The target is an acyl carrier protein from Actinomycetes. The site is a mostly helical surface where exposed methionine, isoleucine and valine side chains are bordered by acidic residues.

Target sequence: MNRDIRAELTRMLSEEMSIAPERVHDDAGLIADLGFDSIAFTMGVVAIEERLGVVVSTERLLGCRTFGDIVAIVEAAGIPA

Starting minibinder, 83 residues: SEEEEEDEEVLEGMLAYLSRVREAIDEGDFRRAAELFREMKARFRDKPAYRDFMEAYAEVGGDLEAIRREFRRRMRERRRRRR

A model of the two together, with the target as the first chain:
Amino acid sequence: MNRDIRAELTRMLSEEMSIAPERVHDDAGLIADLGFDSIAFTMGVVAIEERLGVVVSTERLLGCRTFGDIVAIVEAAGIPA
Amino acid sequence: SEEEEEDEEVLEGMLAYLSRVREAIDEGDFRRAAELFREMKARFRDKPAYRDFMEAYAEVGGDLEAIRREFRRRMRERRRRRR
Repeated sequence: MNRDIRAELTRMLSEEMSIAPERVHDDAGLIADLGFDSIAFTMGVVAIEERLGVVVSTERLLGCRTFGDIVAIVEAAGIPA
Repeated sequence: SEEEEEDEEVLEGMLAYLSRVREAIDEGDFRRAAELFREMKARFRDKPAYRDFMEAYAEVGGDLEAIRREFRRRMRERRRRRR
């Protein structure tokens, strides 16, 4: 059974950061559209590990511009080689 | 009151943690920033005021003094309504 990473991350943003799910889509800019600041990226690292069991460095998350970029990183990390 | 005192301890504790998280980020020590944030959650997530703090943060953003003002405003309003 495949994980729905996009749905899980949308839920995470809603529950941890109070970002309405309807604002979340692949082209949504993390900073420009969703209001991420440096602390929000730290929140994301912690929440992704806690909720999805995926370890993503803060440096890597900081390189993401959009929600779709985060989805891609988490999907790649969550798929065993 | 003891409830007000506890709420203030949550506020000041979480603000102190976020200040340290921000400082670690500014220094490029992202592993320490994540550790500090995780410690903050572990200490306060079971406290009634934790959610109020996080909602205040979401409302006003990452300005720590703005968070303090919004949190205290919310607590005063809740206390007034209970009377």

All structures and binding effects described here are computed, not measured.

At the start, binder Leu18, Arg22 and Ile25 in helix 1 gather around target Ile39. In binder helix 2, Phe37 covers target Met43 and Val46, while Arg38 and Lys41 pair with glutamates. Binder Met54 and Tyr57 in helix 3 also meet target Met43. Each candidate is made from, and compared with, the best design so far, called the incumbent.

F30L/R38P/A58L gives a large predicted loss. In the incumbent, binder Phe30 rests against target Thr58, Glu59 and Leu62, and binder Arg38 forms a salt bridge with target Glu49. The candidate cannot be placed reliably on the target. Proline removes the charge and may disrupt helix 2, but its effect is not isolated.

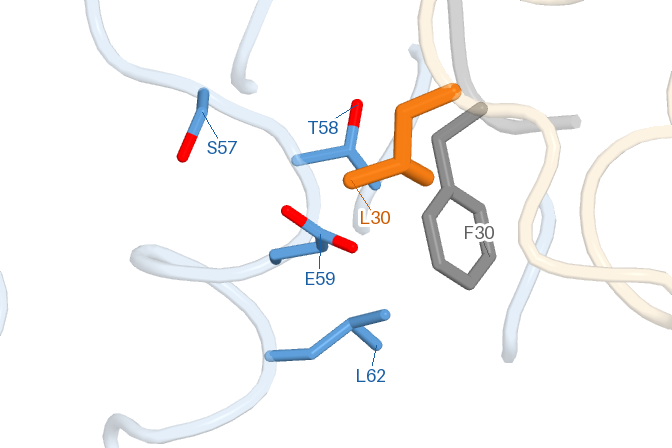
F30L overlaid on the incumbent's pose near target Thr58, Glu59 and Leu62, with the old side chain gray, the new one orange and target residues blue. Here and below, any dashes link polar atoms that lie close in one sampled model; the description keeps to bonds found in a majority of the models.

K41H/A58L comes out far behind in the prediction. No dependable binding geometry emerges. Histidine, shorter and mostly uncharged, probably cannot sustain the salt bridges from binder Lys41 to target Glu16 and Glu50, although A58L, shared with the previous candidate, may also contribute.

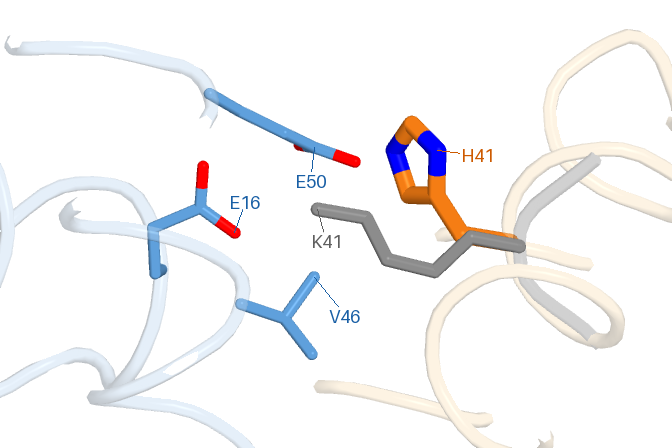
K41H overlaid on the incumbent's pose, with target Glu16, Val46 and Glu50.

F37Y is expected to enhance affinity and is carried forward. Tyrosine covers target Met43 and Val46 as phenylalanine does. Elsewhere, binder Val21 reaches target Ile39 and binder Arg38 gains a salt bridge to target Glu50, while binder Phe30 leaves target Leu62. The benefit may therefore come from a small repositioning.

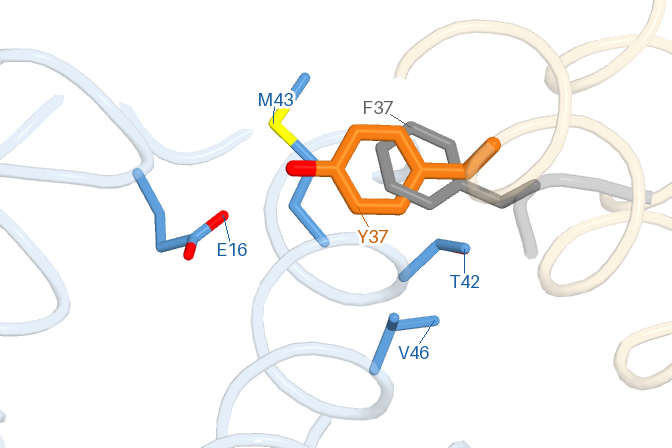
F37Y beside target Thr42, Met43 and Val46.

F30H is predicted to be neutral and is not adopted. Histidine at this helix 2 position keeps the contact with target Thr58 but not Glu59, suggesting that the broader coverage of the phenyl ring matters little.

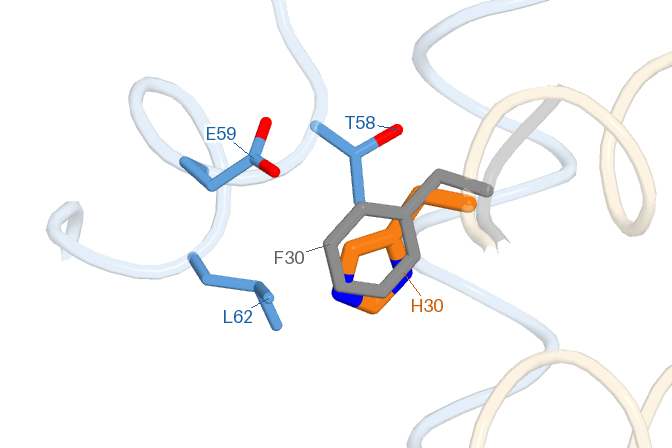
F30H with target Thr58, Glu59 and Leu62.

A58Q leaves predicted affinity about the same, so the incumbent stands. Like alanine, glutamine at this helix 3 position lies against target Ser18, and its amide finds no hydrogen-bond partner on the target.

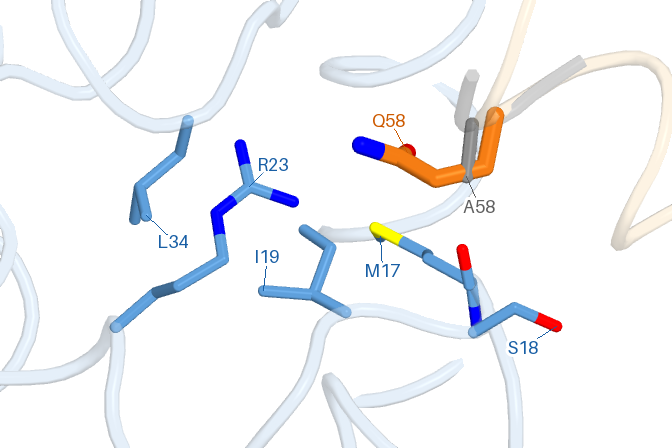
A58Q near target Ser18, Ile19, Arg23 and Leu34.

F30H/Y37I/R45L brings a predicted gain and becomes the incumbent. Binder His30 touches target Thr58, and binder Ile37 retains the packing against target Met43 and Val46. In a binder loop, Leu45 gives up arginine's salt bridge to target Glu16 but also removes a positive charge from beside target Arg51. The bridge from binder Arg38 to target Glu50 lapses. Reduced repulsion or a better fit of isoleucine could explain the gain, but neither is tested separately.

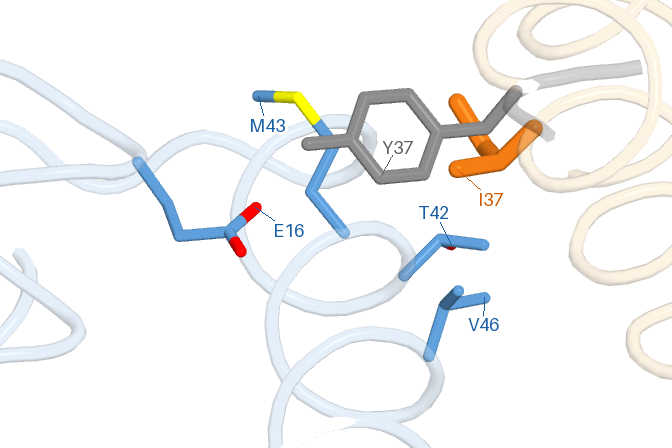
Y37I against target Thr42, Met43 and Val46.

K41I is predicted to be strongly deleterious. Isoleucine only grazes the target, and the salt bridges from this position to target Glu16 and Glu50 vanish, along with some packing on target Ile39 and Val46. New links from binder Tyr50 and Arg38 to those glutamates do not compensate, which points to a need for positive charge at binder position 41.

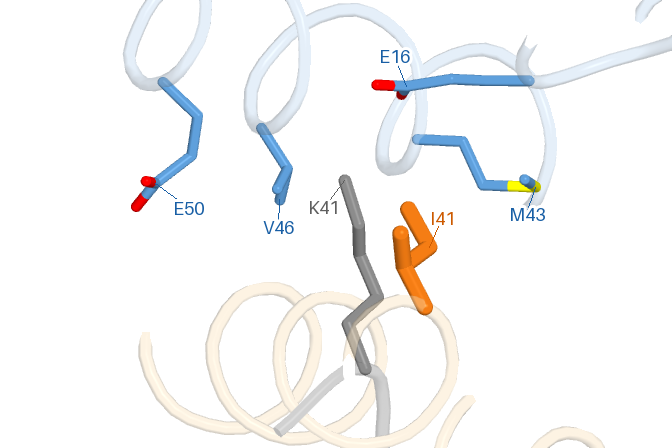
K41I with target Glu16, Met43 and Glu50.

I37F/A58Q comes out behind in the prediction. Binder Phe37 adds target Thr42 to its contacts and binder Gln58 meets target Met17, but binder Val21 loses target Ile39. Since A58Q alone is neutral in an earlier background, the bulkier ring is the likelier cause.

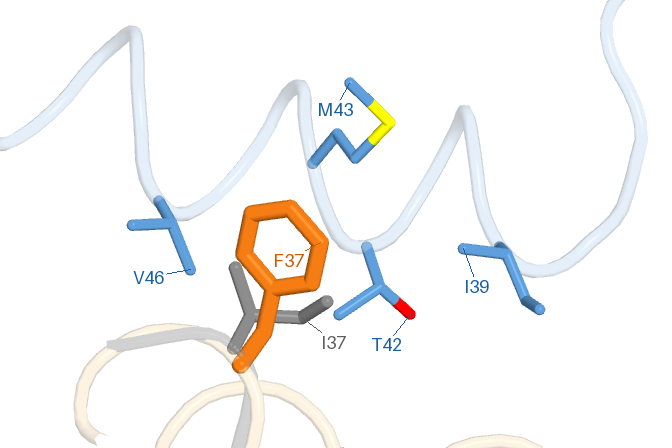
I37F among target Ile39, Thr42, Met43 and Val46.

A33R/I37N is expected to reduce affinity sharply. The modelled complex is too uncertain to assign contacts. Asparagine would put a polar amide on target Met43 and Val46, and arginine may crowd the spot where binder Ala33 just reaches target Thr42. Either could be responsible.

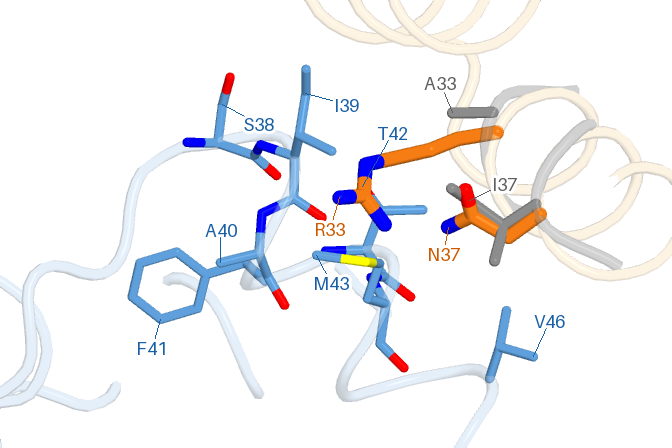
A33R/I37N overlaid on the incumbent's pose, near target Thr42, Met43 and Val46.

I37L produces a predicted loss. Leucine keeps target Met43 but trades Val46 for Thr42. Because leucine and isoleucine are nonpolar isomers, shape appears to matter here, and isoleucine's branch near the backbone may suit this patch better.

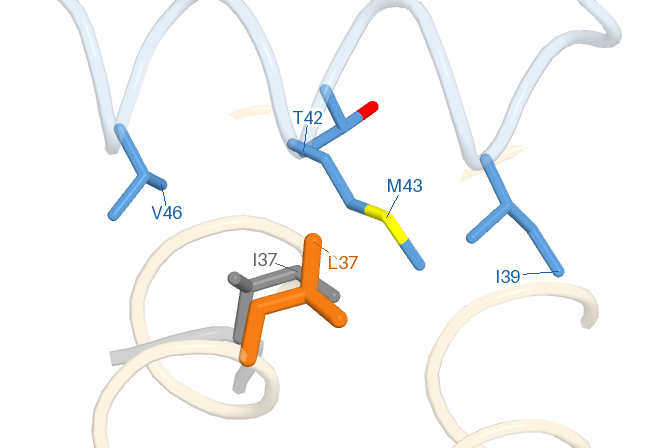
I37L beside target Thr42, Met43 and Val46.

Y57K/A58Q comes out ahead in the prediction, and both replacements are kept. Binder Lys57 exchanges tyrosine's hydrogen bond to target Asp37 for a salt bridge, staying against target Ile39 but leaving Met43. Binder Gln58 now lies on target Ile19 and hydrogen-bonds to target Arg23 and the Leu34 backbone. Binder Tyr50 and Met54 gain contacts with target Glu16 and Met17, respectively, while binder Val21 loses target Ile39. Lysine may let helix 3 settle where glutamine finds partners, though the contributions are not separated.

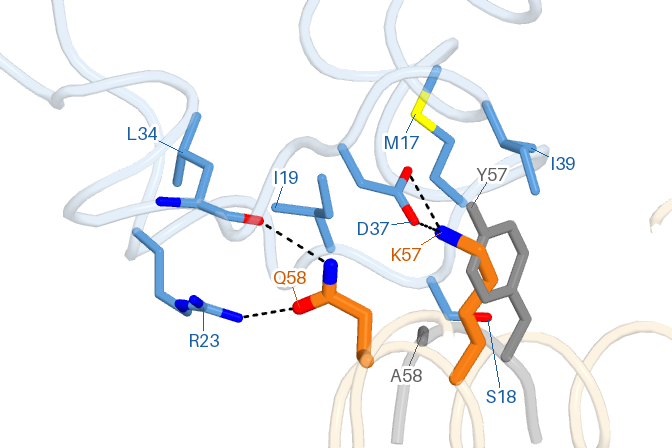
Y57K/A58Q with target Ile19, Arg23, Leu34, Asp37 and Ile39.

Y50W makes no appreciable difference to the prediction, and tyrosine stays. Tryptophan preserves the hydrogen bond from helix 3 to the target Glu16 backbone and shifts its packing from Glu16 to target Met43, apparently an even exchange.

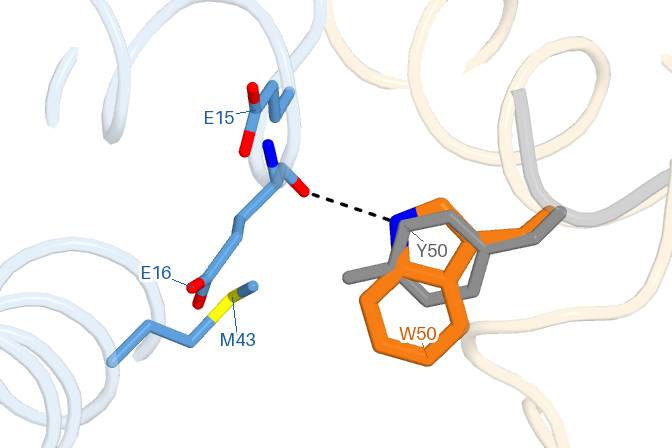
Y50W near target Glu15, Glu16 and Met43.

For I37A/M54L/K57N, the predicted loss is large. Binder Ala37 touches target Thr42 instead of Met43 and Val46, binder Leu54 lacks methionine's contact with target Met17, and binder Asn57 offers target Asp37 a hydrogen bond in place of a salt bridge. Other contacts rearrange, with new hydrogen bonds to the target Glu15 backbone and Ser18. These seem unable to offset thinner nonpolar packing and the missing charge.

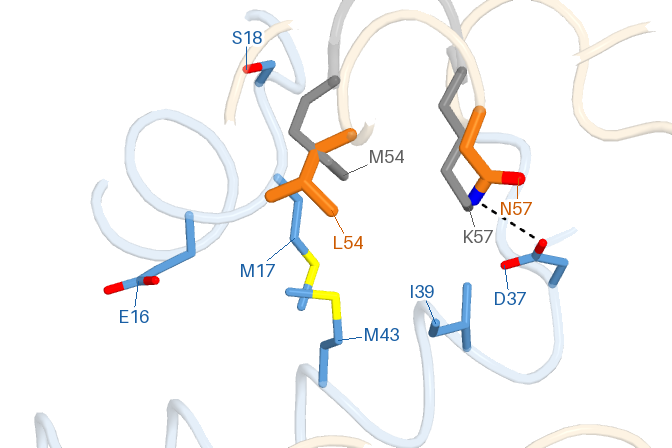
M54L and K57N with target Met17, Asp37, Ile39 and Met43.

I25V is neutral in the prediction and is set aside. The shorter valine loosens the contact of helix 1 with target Ser38 and Ile39, while binder Ile37 picks up target Thr42, perhaps compensating.

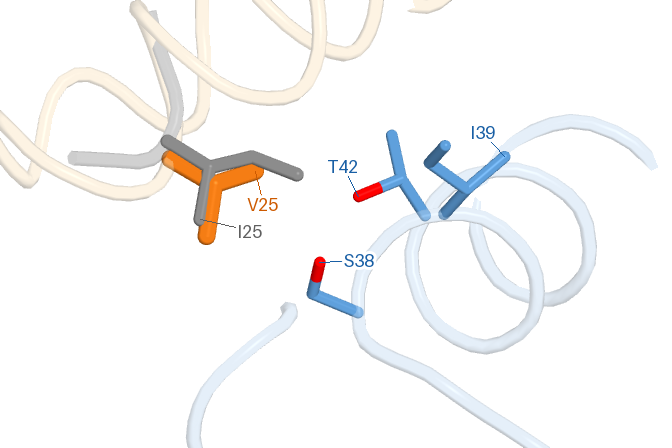
I25V next to target Ser38, Ile39 and Thr42.

R51Y/Q58Y is expected to reduce affinity. Binder position 51 in helix 3 hardly engages the target with either side chain. Binder Tyr58 retains target Ile19 and the hydrogen bond to Arg23, but not the bond to the target Leu34 backbone, a plausible source of the loss.

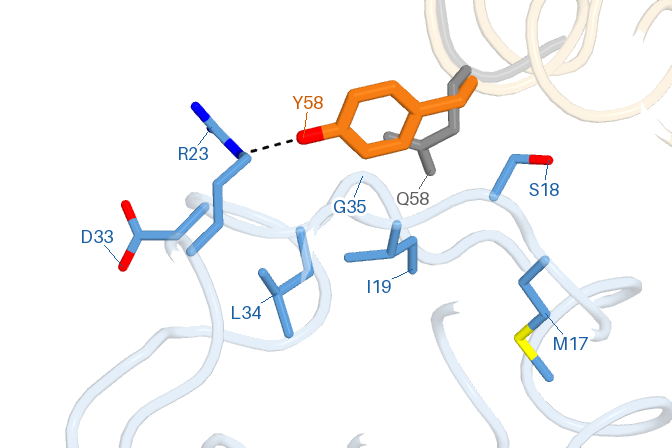
Q58Y among target Ile19, Arg23 and Leu34.

L45Y/R51D/E55Q is predicted to be deleterious. Binder Leu45 touches target Glu16 in the current incumbent, whereas Tyr45 makes no lasting contact, and binder Asp51 and Gln55 only skim target Ser18. Binder Tyr50 and Met54 also detach from target Glu16 and Met17, so the cost may be indirect.

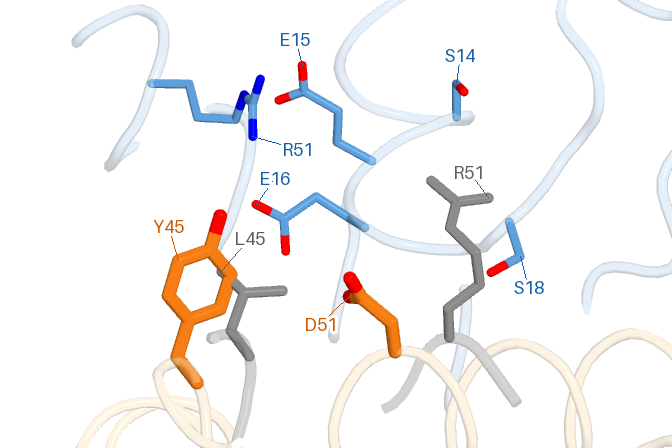
Binder R51D and L45Y with target Glu15, Glu16, Ser18 and Arg51.

R38K/R51W falls behind the incumbent in the prediction. Binder Lys38 stays on target Val46 but, despite its charge, does not bridge to target Glu49, possibly for lack of reach. Binder Trp51 gains target Glu15, while binder Tyr50 and Met54 again lose target Glu16 and Met17. Either replacement could account for the result.

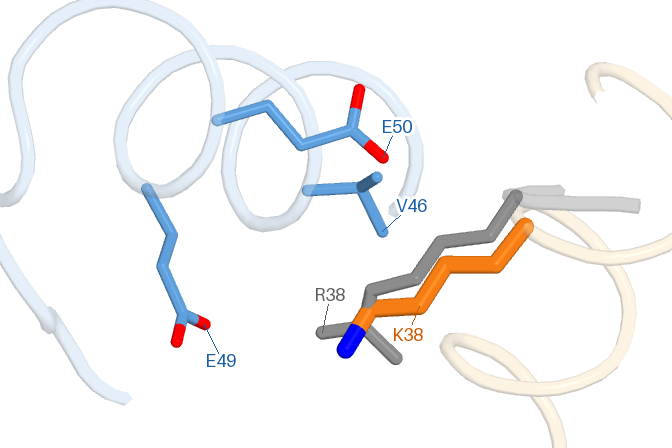
R38K beside target Val46, Glu49 and Glu50.

With K41R, predicted affinity is essentially unchanged, and lysine is retained. Arginine keeps the salt bridge to target Glu16, only rests against target Glu50, and approaches the like charge of target Arg51. Binder Arg38 takes up the bridge to Glu50. The contrast with isoleucine supports a role for positive charge here.

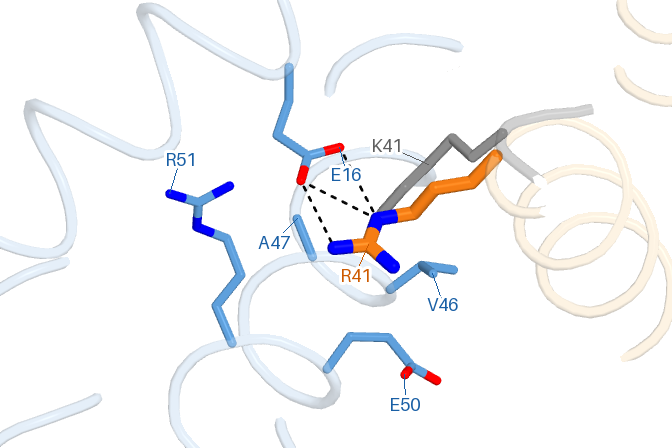
K41R with target Glu16, Glu50 and Arg51.

The best design overall is the Y57K/A58Q candidate, which differs from the start by F30H/F37I/R45L/Y57K/A58Q. It shows a large predicted gain over the starting design, and its interface is modelled with confidence.

Final sequence: SEEEEEDEEVLEGMLAYLSRVREAIDEGDHRRAAELIREMKARFLDKPAYRDFMEAKQEVGGDLEAIRREFRRRMRERRRRRR

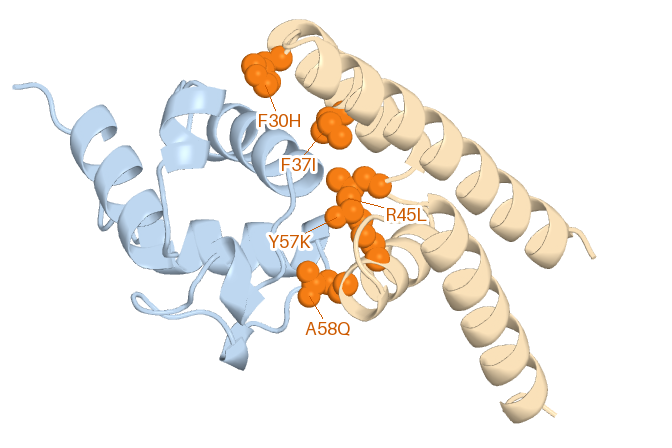
The final complex, with the target pale blue, the binder pale orange and side chains that differ from the start as orange spheres.

Against this target, the predictions favor a nonpolar center flanked by positive charges. Binder Leu18 and Ile25 cover target Ile39, binder Ile37 fits target Met43 and Val46, and binder Met54 spans target Met17 and Met43. Around them, binder Arg38 pairs with target Glu49, binder Lys41 with target Glu16 and Glu50, and binder Lys57 with target Asp37. Hydrogen bonds to the target backbone come from tyrosine or tryptophan at binder position 50 and, alongside Lys57, from glutamine at 58. The binder tolerates valine at 25, phenylalanine or histidine at 30, and arginine at 41.

The predictions disfavor removing the charge at binder position 41 or exchanging Ile37 for leucine. Combined replacements argue, less directly, against alanine, asparagine or phenylalanine at 37, proline or lysine at 38, leucine or tyrosine at 58, and changes that draw helix 3 away from target Glu16 and Met17.